Our target is an Imm70 family immunity protein from Actinomycetes. The site we are looking at is mostly helical, with small contributions from a strand and a loop, and it mixes aromatic and aliphatic side chains with polar and charged ones.

Here is the target's sequence: MLESTDGQRLLDLGGHELTHSILSIVTVHLQSLLPQVPLAVQFLRFGTCAASDAQETARQLNLVRDALAQVSPEDAIWDLNDRTVLPPWTGNLSPIVTSCANLYTTSDGRDLLWELVVLLTYASVVETSVRVID

And here is the starting design, a minibinder of 84 residues: MTREELIDFLERLLAGEEFSYEEVESVLRQVYERSPELRELMTFEQLMRLYEEYAANGFGPGSFEAEVFELLLRENIRILRAEA

The two are predicted to dock like this:
């Protein structure tokens, strides 16, 4: 779970598999984006963001979202470290999914990448950090 | 709209006054175009999505998204006042 340090918002991701999959897609299909989004990569990888970085991390995360919109859901990569492991939606992809940008959901069914932007926007405005909790 | 008209509209919106979607969109687009900080955080479509959550929650902070919308508007009111 991700939490703002003031404890006001929790996002239940069910672990780090979804953010790892997003990073796997960027690494394989969108490698040229990586130098432009180091804070987004750190956030997706570690689940942490200092308050002073929240605005820039949100901007970089939106660059990731824009780039993912160009990647077909069939090209999603679940685990870069083991390409034989298929995404859990294999063979059951929802018809509302149009790209890798809207492929991922939180545990309560909300758009994952959108909810991350909202969390970072909150952190920026109230000057709080974000961290992973279990 | 003038700066004062934008502030008045945003304050009335936050107080729970109902406006048409088109009126809100027009005003929020003007605020968005004035604010490099908003443009760095999100697209205009994302700002309107926050408004939709705010409106669905009875024009108050009934969800996290609605709370974030309110916080963003209050910050932009502060900025607009400081420009005077």
């Amino acid at each position: 779970m991700l939490e703002s340090t003031d404890g006001q918002r929790l996002l239940d991701l069910g672990g780090h598999e979804l953010t790892h999959s997003i990073l796997s897609i960027v690494t394989v299909h969108l490698q040229s984006l990586l130098p432009q989004v180091p804070l987004a990569v750190q956030f997706l990888r570690f689940g942490t963001c200092a308050a002073s970085d929240a605005q820039e991390t949100a901007r970089q995360l939106n660059l990731v979202r824009d780039a993912l919109a160009q990647v077909s859901p069939e090209d999603a990569i679940w685990d870069l470290n083991d390409r034989t492991v298929l995404p859990p939606w294999t063979g059951n992809l929802s018809p509302i999914v149009t790209s890798c940008a809207n492929l991922y959901t939180t545990s309560d069914g909300r758009d994952l990448l959108w909810e991350l932007v909202v969390l970072l926007t909150y952190a920026s405005v109230v000057e709080t950090s974000v961290r992973v909790i279990d | 709209m003038t700066r004062e008209e934008l502030i008045d509209f945003l304050e009335r919106l936050l107080a729970g006054e109902e406006f048409s979607y088109e009126e809100v969109e027009s005003v929020l687009r003007q605020v968005y175009e004035r604010s490099p900080e908003l443009r760095e955080l999100m697209t205009f479509e994302q700002l309107m999505r926050l408004y939709e959550e705010y409106a669905a929650n009875g024009f108050g902070p009934g969800s996290f998204e609605a709370e974030v919308f309110e916080l963003l508007l209050r910050e932009n009111i502060r900025i607009l006042r400081a420009e005077a």

Every structure and binding outcome that follows is computed, with no measurement behind it.

The binder's helix 3 meets target residues Q55, R59, N62 and T121, its helix 4 lies against target W114, and its helix 5 runs across target V118, T121 and Y122. Each trial makes one substitution in the best design so far and is compared with that design. Only improvements are carried forward.

We begin with L50->Q in the binder's helix 4, where the leucine rests against target W114. The variant is predicted to bind far worse. It has no reliable bound arrangement, so we cannot say what the glutamine touches. A polar amide is probably a poor replacement for hydrocarbon against the tryptophan ring.

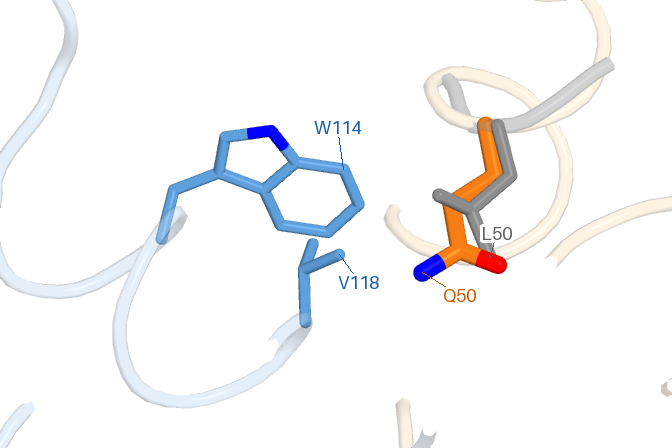
L50->Q is laid onto the earlier design's pose, with the old side chain in gray, the new one in orange, and target W114 and V118 in blue. In every panel, a dashed line is a polar contact in that particular model; the description keeps to bonds found in a majority of the models.

Trial 2, L50->V, offers target W114 a smaller hydrocarbon side chain. The result is a large predicted loss, and again the binder's placement is uncertain. Being nonpolar is apparently not enough. Valine is shorter than leucine and less comfortable in a helix, and either could matter.

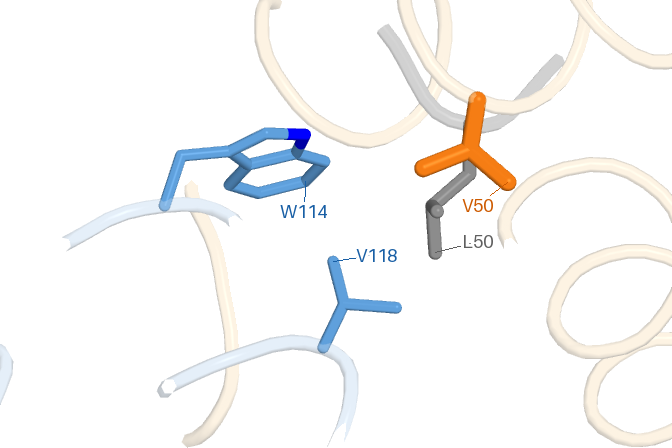
L50->V is shown with target W114 and V118.

Next door, binder R49 forms a salt bridge with target D111 and also leans on W114. Trial 3 is R49->M. Predicted binding is about the same, so the arginine stays. Methionine keeps the tryptophan contact and gives up the salt bridge, which suggests that this charge pair contributes little overall.

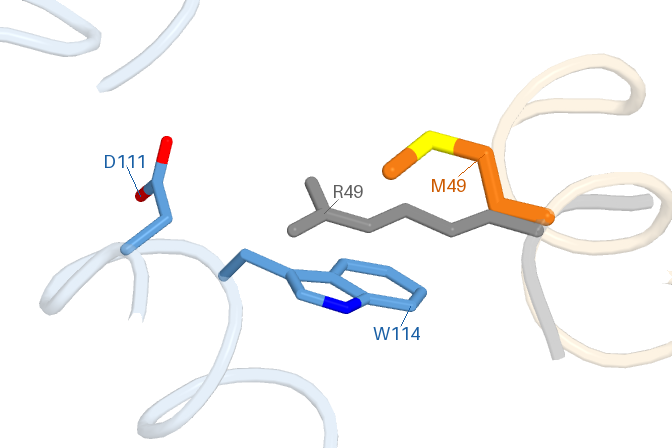
R49->M is shown with target D111 and W114.

In trial 4 we move to helix 5 for L71->Y, at a leucine that touches target Y122. The predicted effect is strongly negative. With no trustworthy pose to inspect, we can only guess that the larger, stiffer ring fits poorly where the leucine sat.

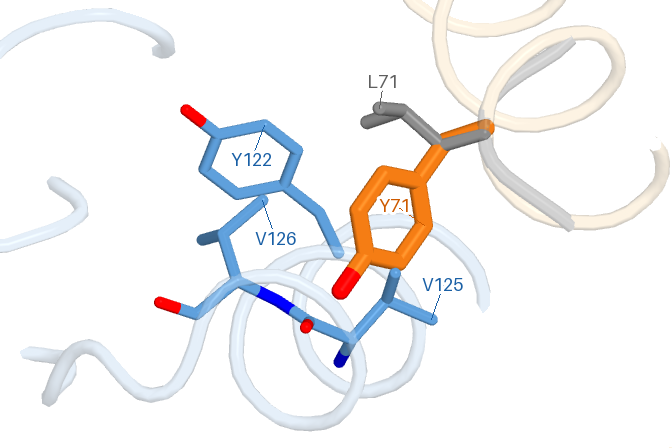
L71->Y is laid onto the earlier design's pose beside target Y122, V125 and V126.

Trial 5 is E40->T in helix 3. The glutamate makes a hydrogen bond to target Q55 and lies against target R59. This variant is predicted to bind far better, and it becomes the best design so far. Threonine nestles against both residues without the hydrogen bond. Perhaps a compact side chain fits here with less flexibility to give up, though the contacts do not explain so large an effect.

Some details elsewhere differ in this new design. Binder R49 sits near target R65 and no longer pairs with D111, while binder E65 touches target W114 and no longer pairs with R110.

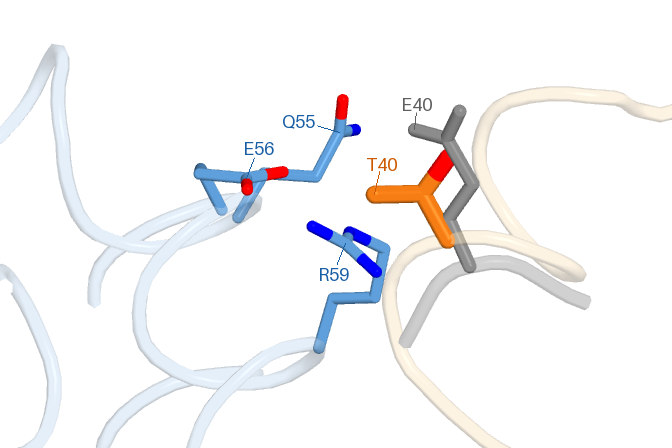
E40->T is shown with target Q55, E56 and R59.

With T40 in place, trial 6 makes L72->I, at a helix 5 leucine that contacts target T121. It underperforms in silico. Isoleucine still reaches T121, so no missing partner accounts for the result. Moving the branch closer to the backbone may subtly disturb the fit.

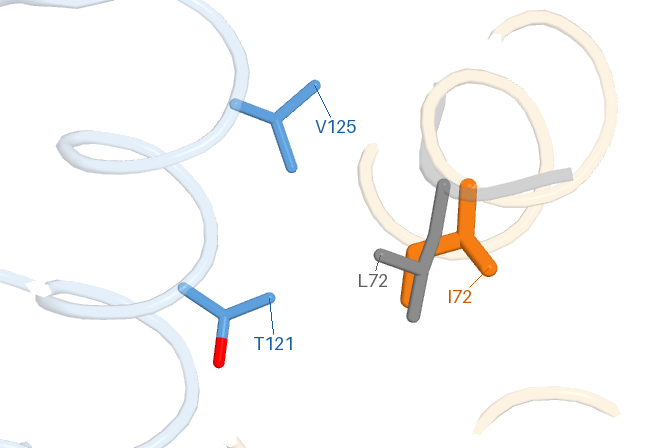
L72->I is shown with target T121 and V125.

Now consider binder F64, also in helix 5, whose ring lies among target R9, V118, L119 and Y122. Trial 7, F64->L, brings a large predicted loss. Leucine touches the same residues, and binder E67 picks up a contact with R9. Farther away, however, binder T40 parts from target Q55, and binder L41 and M42 part from target T121. Replacing the ring may change how the whole binder sits.

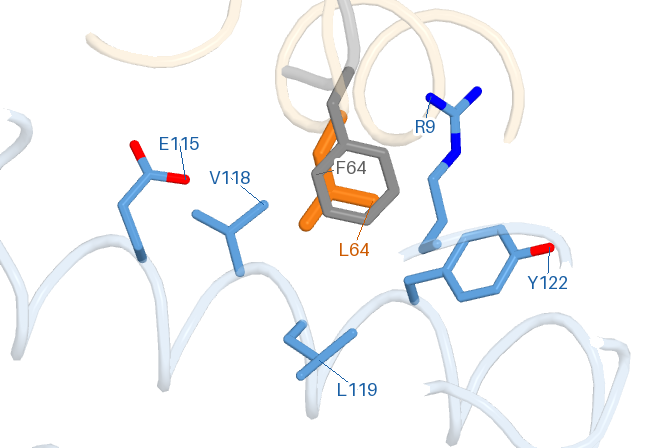
F64->L is shown among target R9, E115, V118, L119 and Y122.

Trial 8, F64->V, puts a still smaller side chain in that same cluster of target residues. It is predicted to bind far worse. Valine reaches only R9, losing V118, L119 and Y122, and most likely leaves the hydrophobic patch underfilled. Binder R49 also moves away from the like charge of target R65, but any relief is evidently too little to compensate.

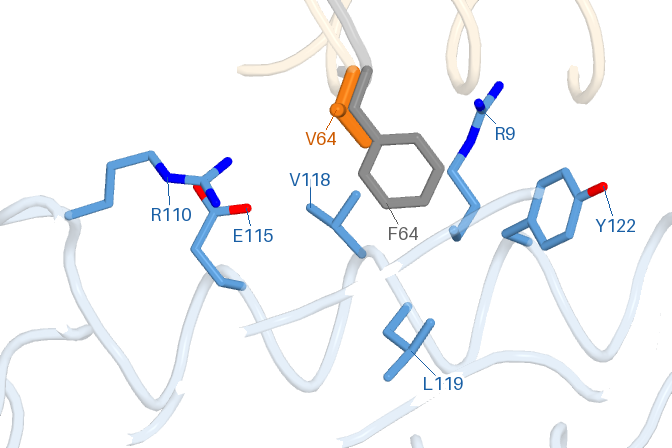
F64->V is shown among target R9, R110, E115, V118, L119 and Y122.

Back in helix 3, binder L41 presses against target Q55 and T121 and makes a backbone hydrogen bond with N62. Trial 9 is L41->A, and the predicted effect is strongly negative. The hydrogen bond survives, but the packing disappears, and binder V68 loses T121 as well. A new backbone hydrogen bond between binder E37 and target Q55 does not make up for it. The leucine's bulk seems to matter because it spans separate stretches of the target.

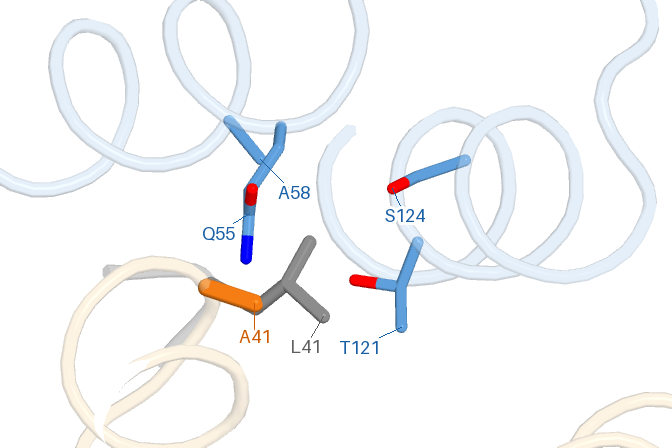
L41->A is shown with target Q55, A58, T121 and S124.

Trial 10, E37->T, lies one turn earlier in that helix, where the glutamate only grazes target Q55. Predicted binding is essentially unchanged, and E37 is retained. Threonine's contact is just as faint, as you might expect at the rim of an interface.

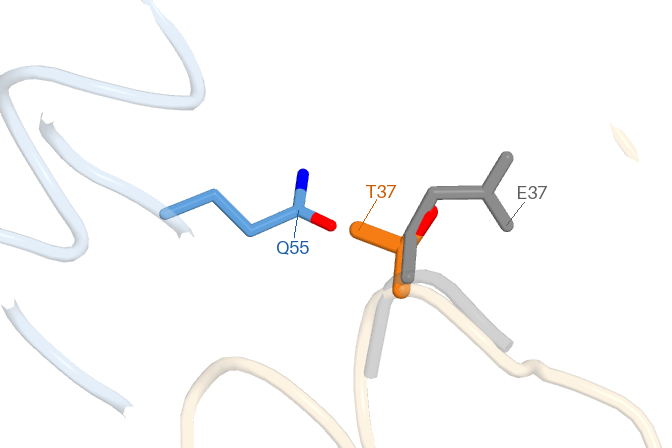
E37->T is shown with target Q55.

Trial 11 is R49->F. The binder's arginine currently rests on target W114, close to the positive charge of target R65. The variant is predicted to bind worse. Phenylalanine keeps W114 and removes the like-charge pairing, while binder L72 gains target V125 and binder E65 loses W114. Since methionine was tolerated earlier, this position may prefer a long, flexible chain to a rigid ring.

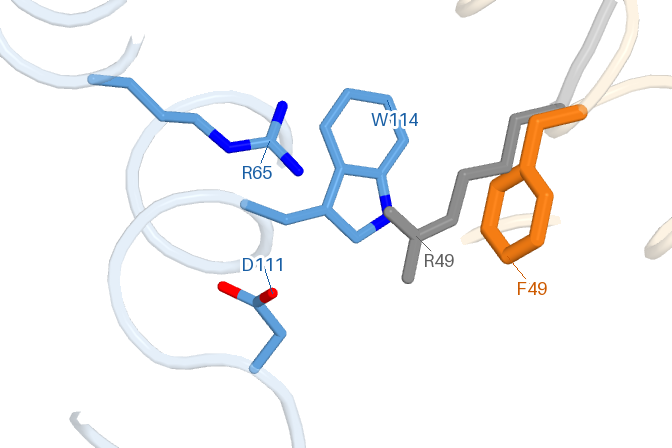
R49->F is shown with target R65, D111 and W114.

In the loop between helices 3 and 4, binder M42 lies against target T121. Trial 12, M42->L, gives a predicted gain, so the best design so far now carries both T40 and L42. The leucine only brushes target N62, V117 and T121, but binder L72 gains a contact with V125. The benefit may be indirect, through the way the loop seats the helices. That V125 contact also appeared in trial 11, so it does not guarantee an improvement.

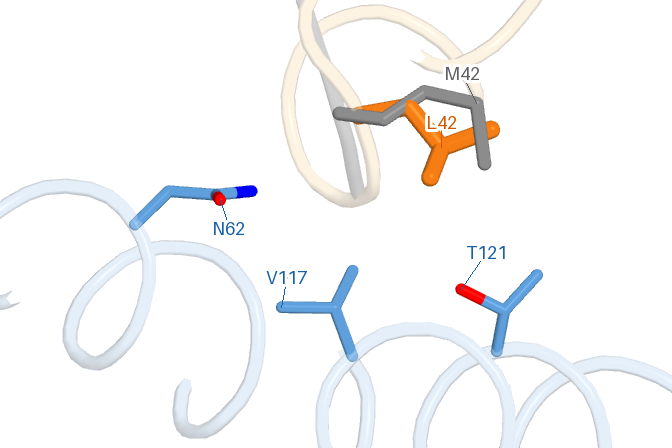
M42->L is shown with target N62, V117 and T121.

Trial 13 repeats F64->L on this new background, where the ring still meets target R9, V118, L119 and Y122. The variant underperforms in silico, though by less than before. This time leucine loses L119, while binder E65 gains a hydrogen bond to target W114. Taken together, the substitutions at position 64 suggest that smaller aliphatic groups cannot fill the space as the ring does.

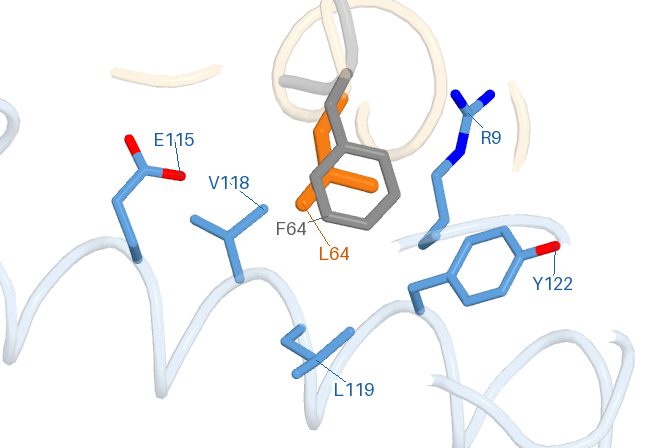
F64->L is shown with target R9, E115, V118, L119 and Y122.

Trial 14 revisits L41->A, with the leucine still spanning target Q55 and T121. The outcome is a predicted loss. Alanine keeps only the backbone hydrogen bond with target N62, and binder V68 again loses T121, although binder L50 gains target V118. Seeing the same packing vanish on both backgrounds strengthens the case for a bulky side chain here.

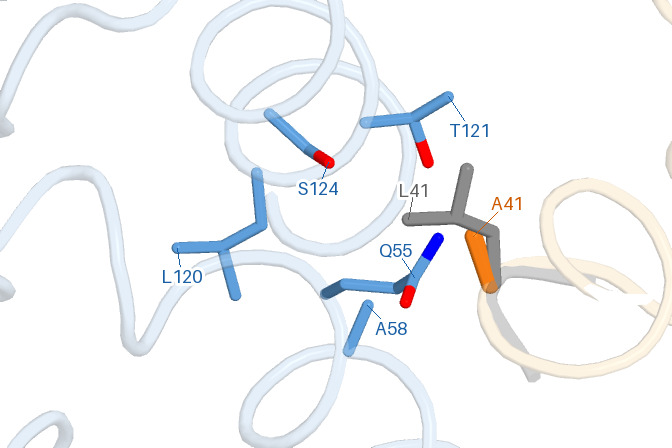
L41->A is shown with target Q55, A58, L120, T121 and S124.

Farther along helix 5, binder E75 has no consistent partner on the target. Trial 15 makes E75->Y. The predicted effect is neutral, and the substitution is not kept. Tyrosine just skims target V125, probably burying too little surface to matter.

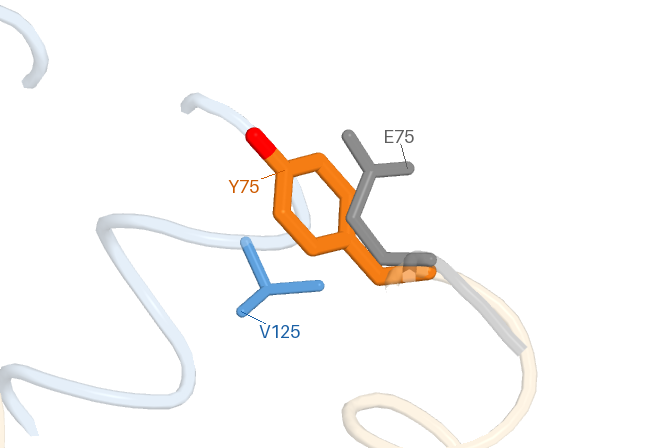
E75->Y is shown with target V125.

Trial 16 is L72->N, at a leucine that now covers target T121 and V125. This design is predicted to bind far worse. Asparagine makes no lasting contact with the target, presumably because its short, polar side chain prefers water to the methyl groups on offer.

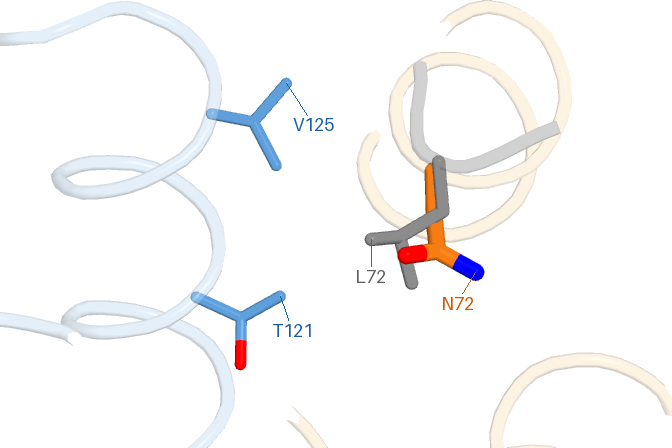
L72->N is shown with target T121 and V125.

One turn back, binder V68 sits among target V118, T121 and Y122. Trial 17, V68->T, exchanges a methyl group for a hydroxyl. The two designs perform about equally in silico, and valine stays. Threonine keeps the same partners, while binder E37 gains target Q55 and binder L72 loses V125. Preserving the shape seems to make a little polarity acceptable.

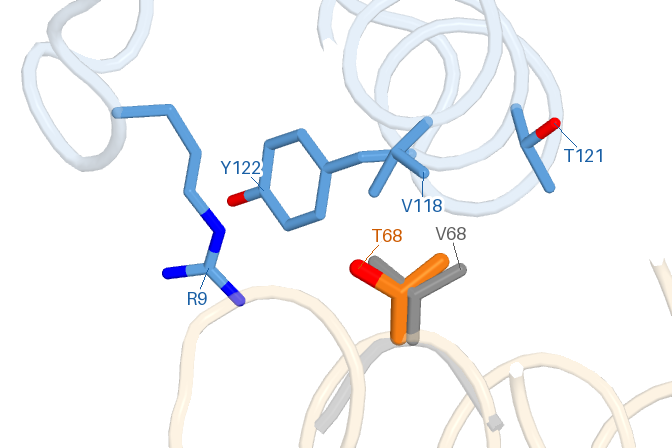
V68->T is shown with target R9, V118, T121 and Y122.

Trial 18 is E65->D in helix 5. The glutamate lies against target W114 and V118, near the negative charge of target E115. The predicted effect is negative. Yet aspartate keeps those neighbours and adds a salt bridge with target R110 and a hydrogen bond to W114. The contacts do not explain this result, though new polar bonds do not always repay the cost of shedding water.

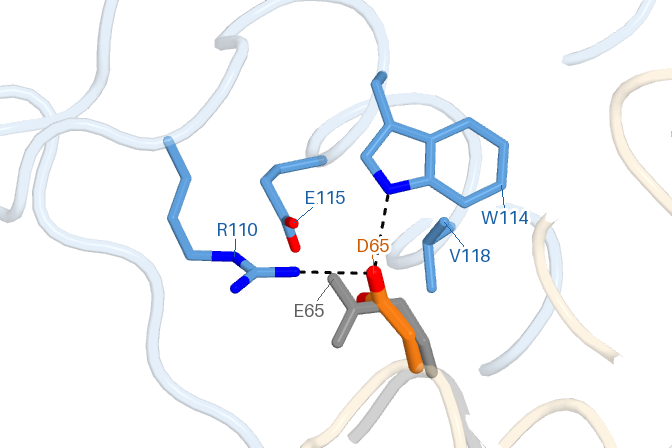
E65->D is shown with target R110, W114, E115 and V118.

Trial 19 makes R49->F again, now with L42 present and the arginine still beside target W114 and R65. The variant is predicted to bind worse. Phenylalanine retains the W114 contact and removes the like-charge pairing, so the cause is not obvious, but the result fits a preference for flexibility here.

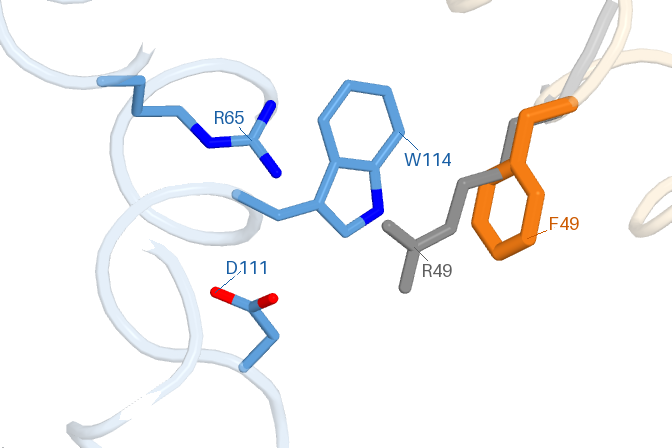
R49->F is shown beside target R65, D111 and W114.

The overall best design is therefore the one from trial 12, carrying E40->T and M42->L. It is predicted to bind far better than the starting design, and its interface is modelled with confidence.

Here is its sequence: MTREELIDFLERLLAGEEFSYEEVESVLRQVYERSPELRTLLTFEQLMRLYEEYAANGFGPGSFEAEVFELLLRENIRILRAEA

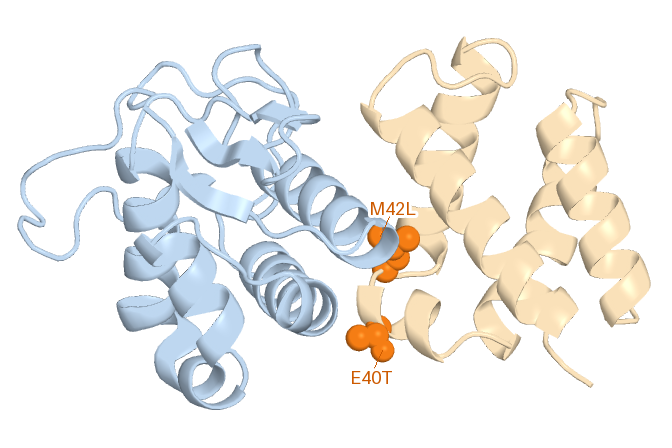
The whole final complex is shown with the target in pale blue, the binder in pale orange, and the side chains from E40->T and M42->L as orange spheres.

So what does this target want from a binder? The predictions favor a well-fitted hydrophobic face. That means phenylalanine at binder position 64, against target R9, V118, L119 and Y122, and leucine at binder position 41, spanning target Q55 and T121. It also means leucines at binder positions 50, 71 and 72, facing target W114, Y122 and the T121 and V125 patch, respectively. On either side of binder L41, they favor threonine over glutamate at 40 and leucine over methionine at 42.

There is more freedom elsewhere on the binder. Position 49 accepts arginine or methionine, position 68 accepts valine or threonine, and the substitutions tried at the outlying positions 37 and 75 make little predicted difference.

The predictions argue against shrinking the side chains at 41 or 64, putting polar or beta-branched residues at 50 or 72, introducing aromatic rings at 49 or 71, and shortening the glutamate at 65. Across these trials, they favor side chains of suitable size and shape more consistently than they favor extra hydrogen bonds or salt bridges.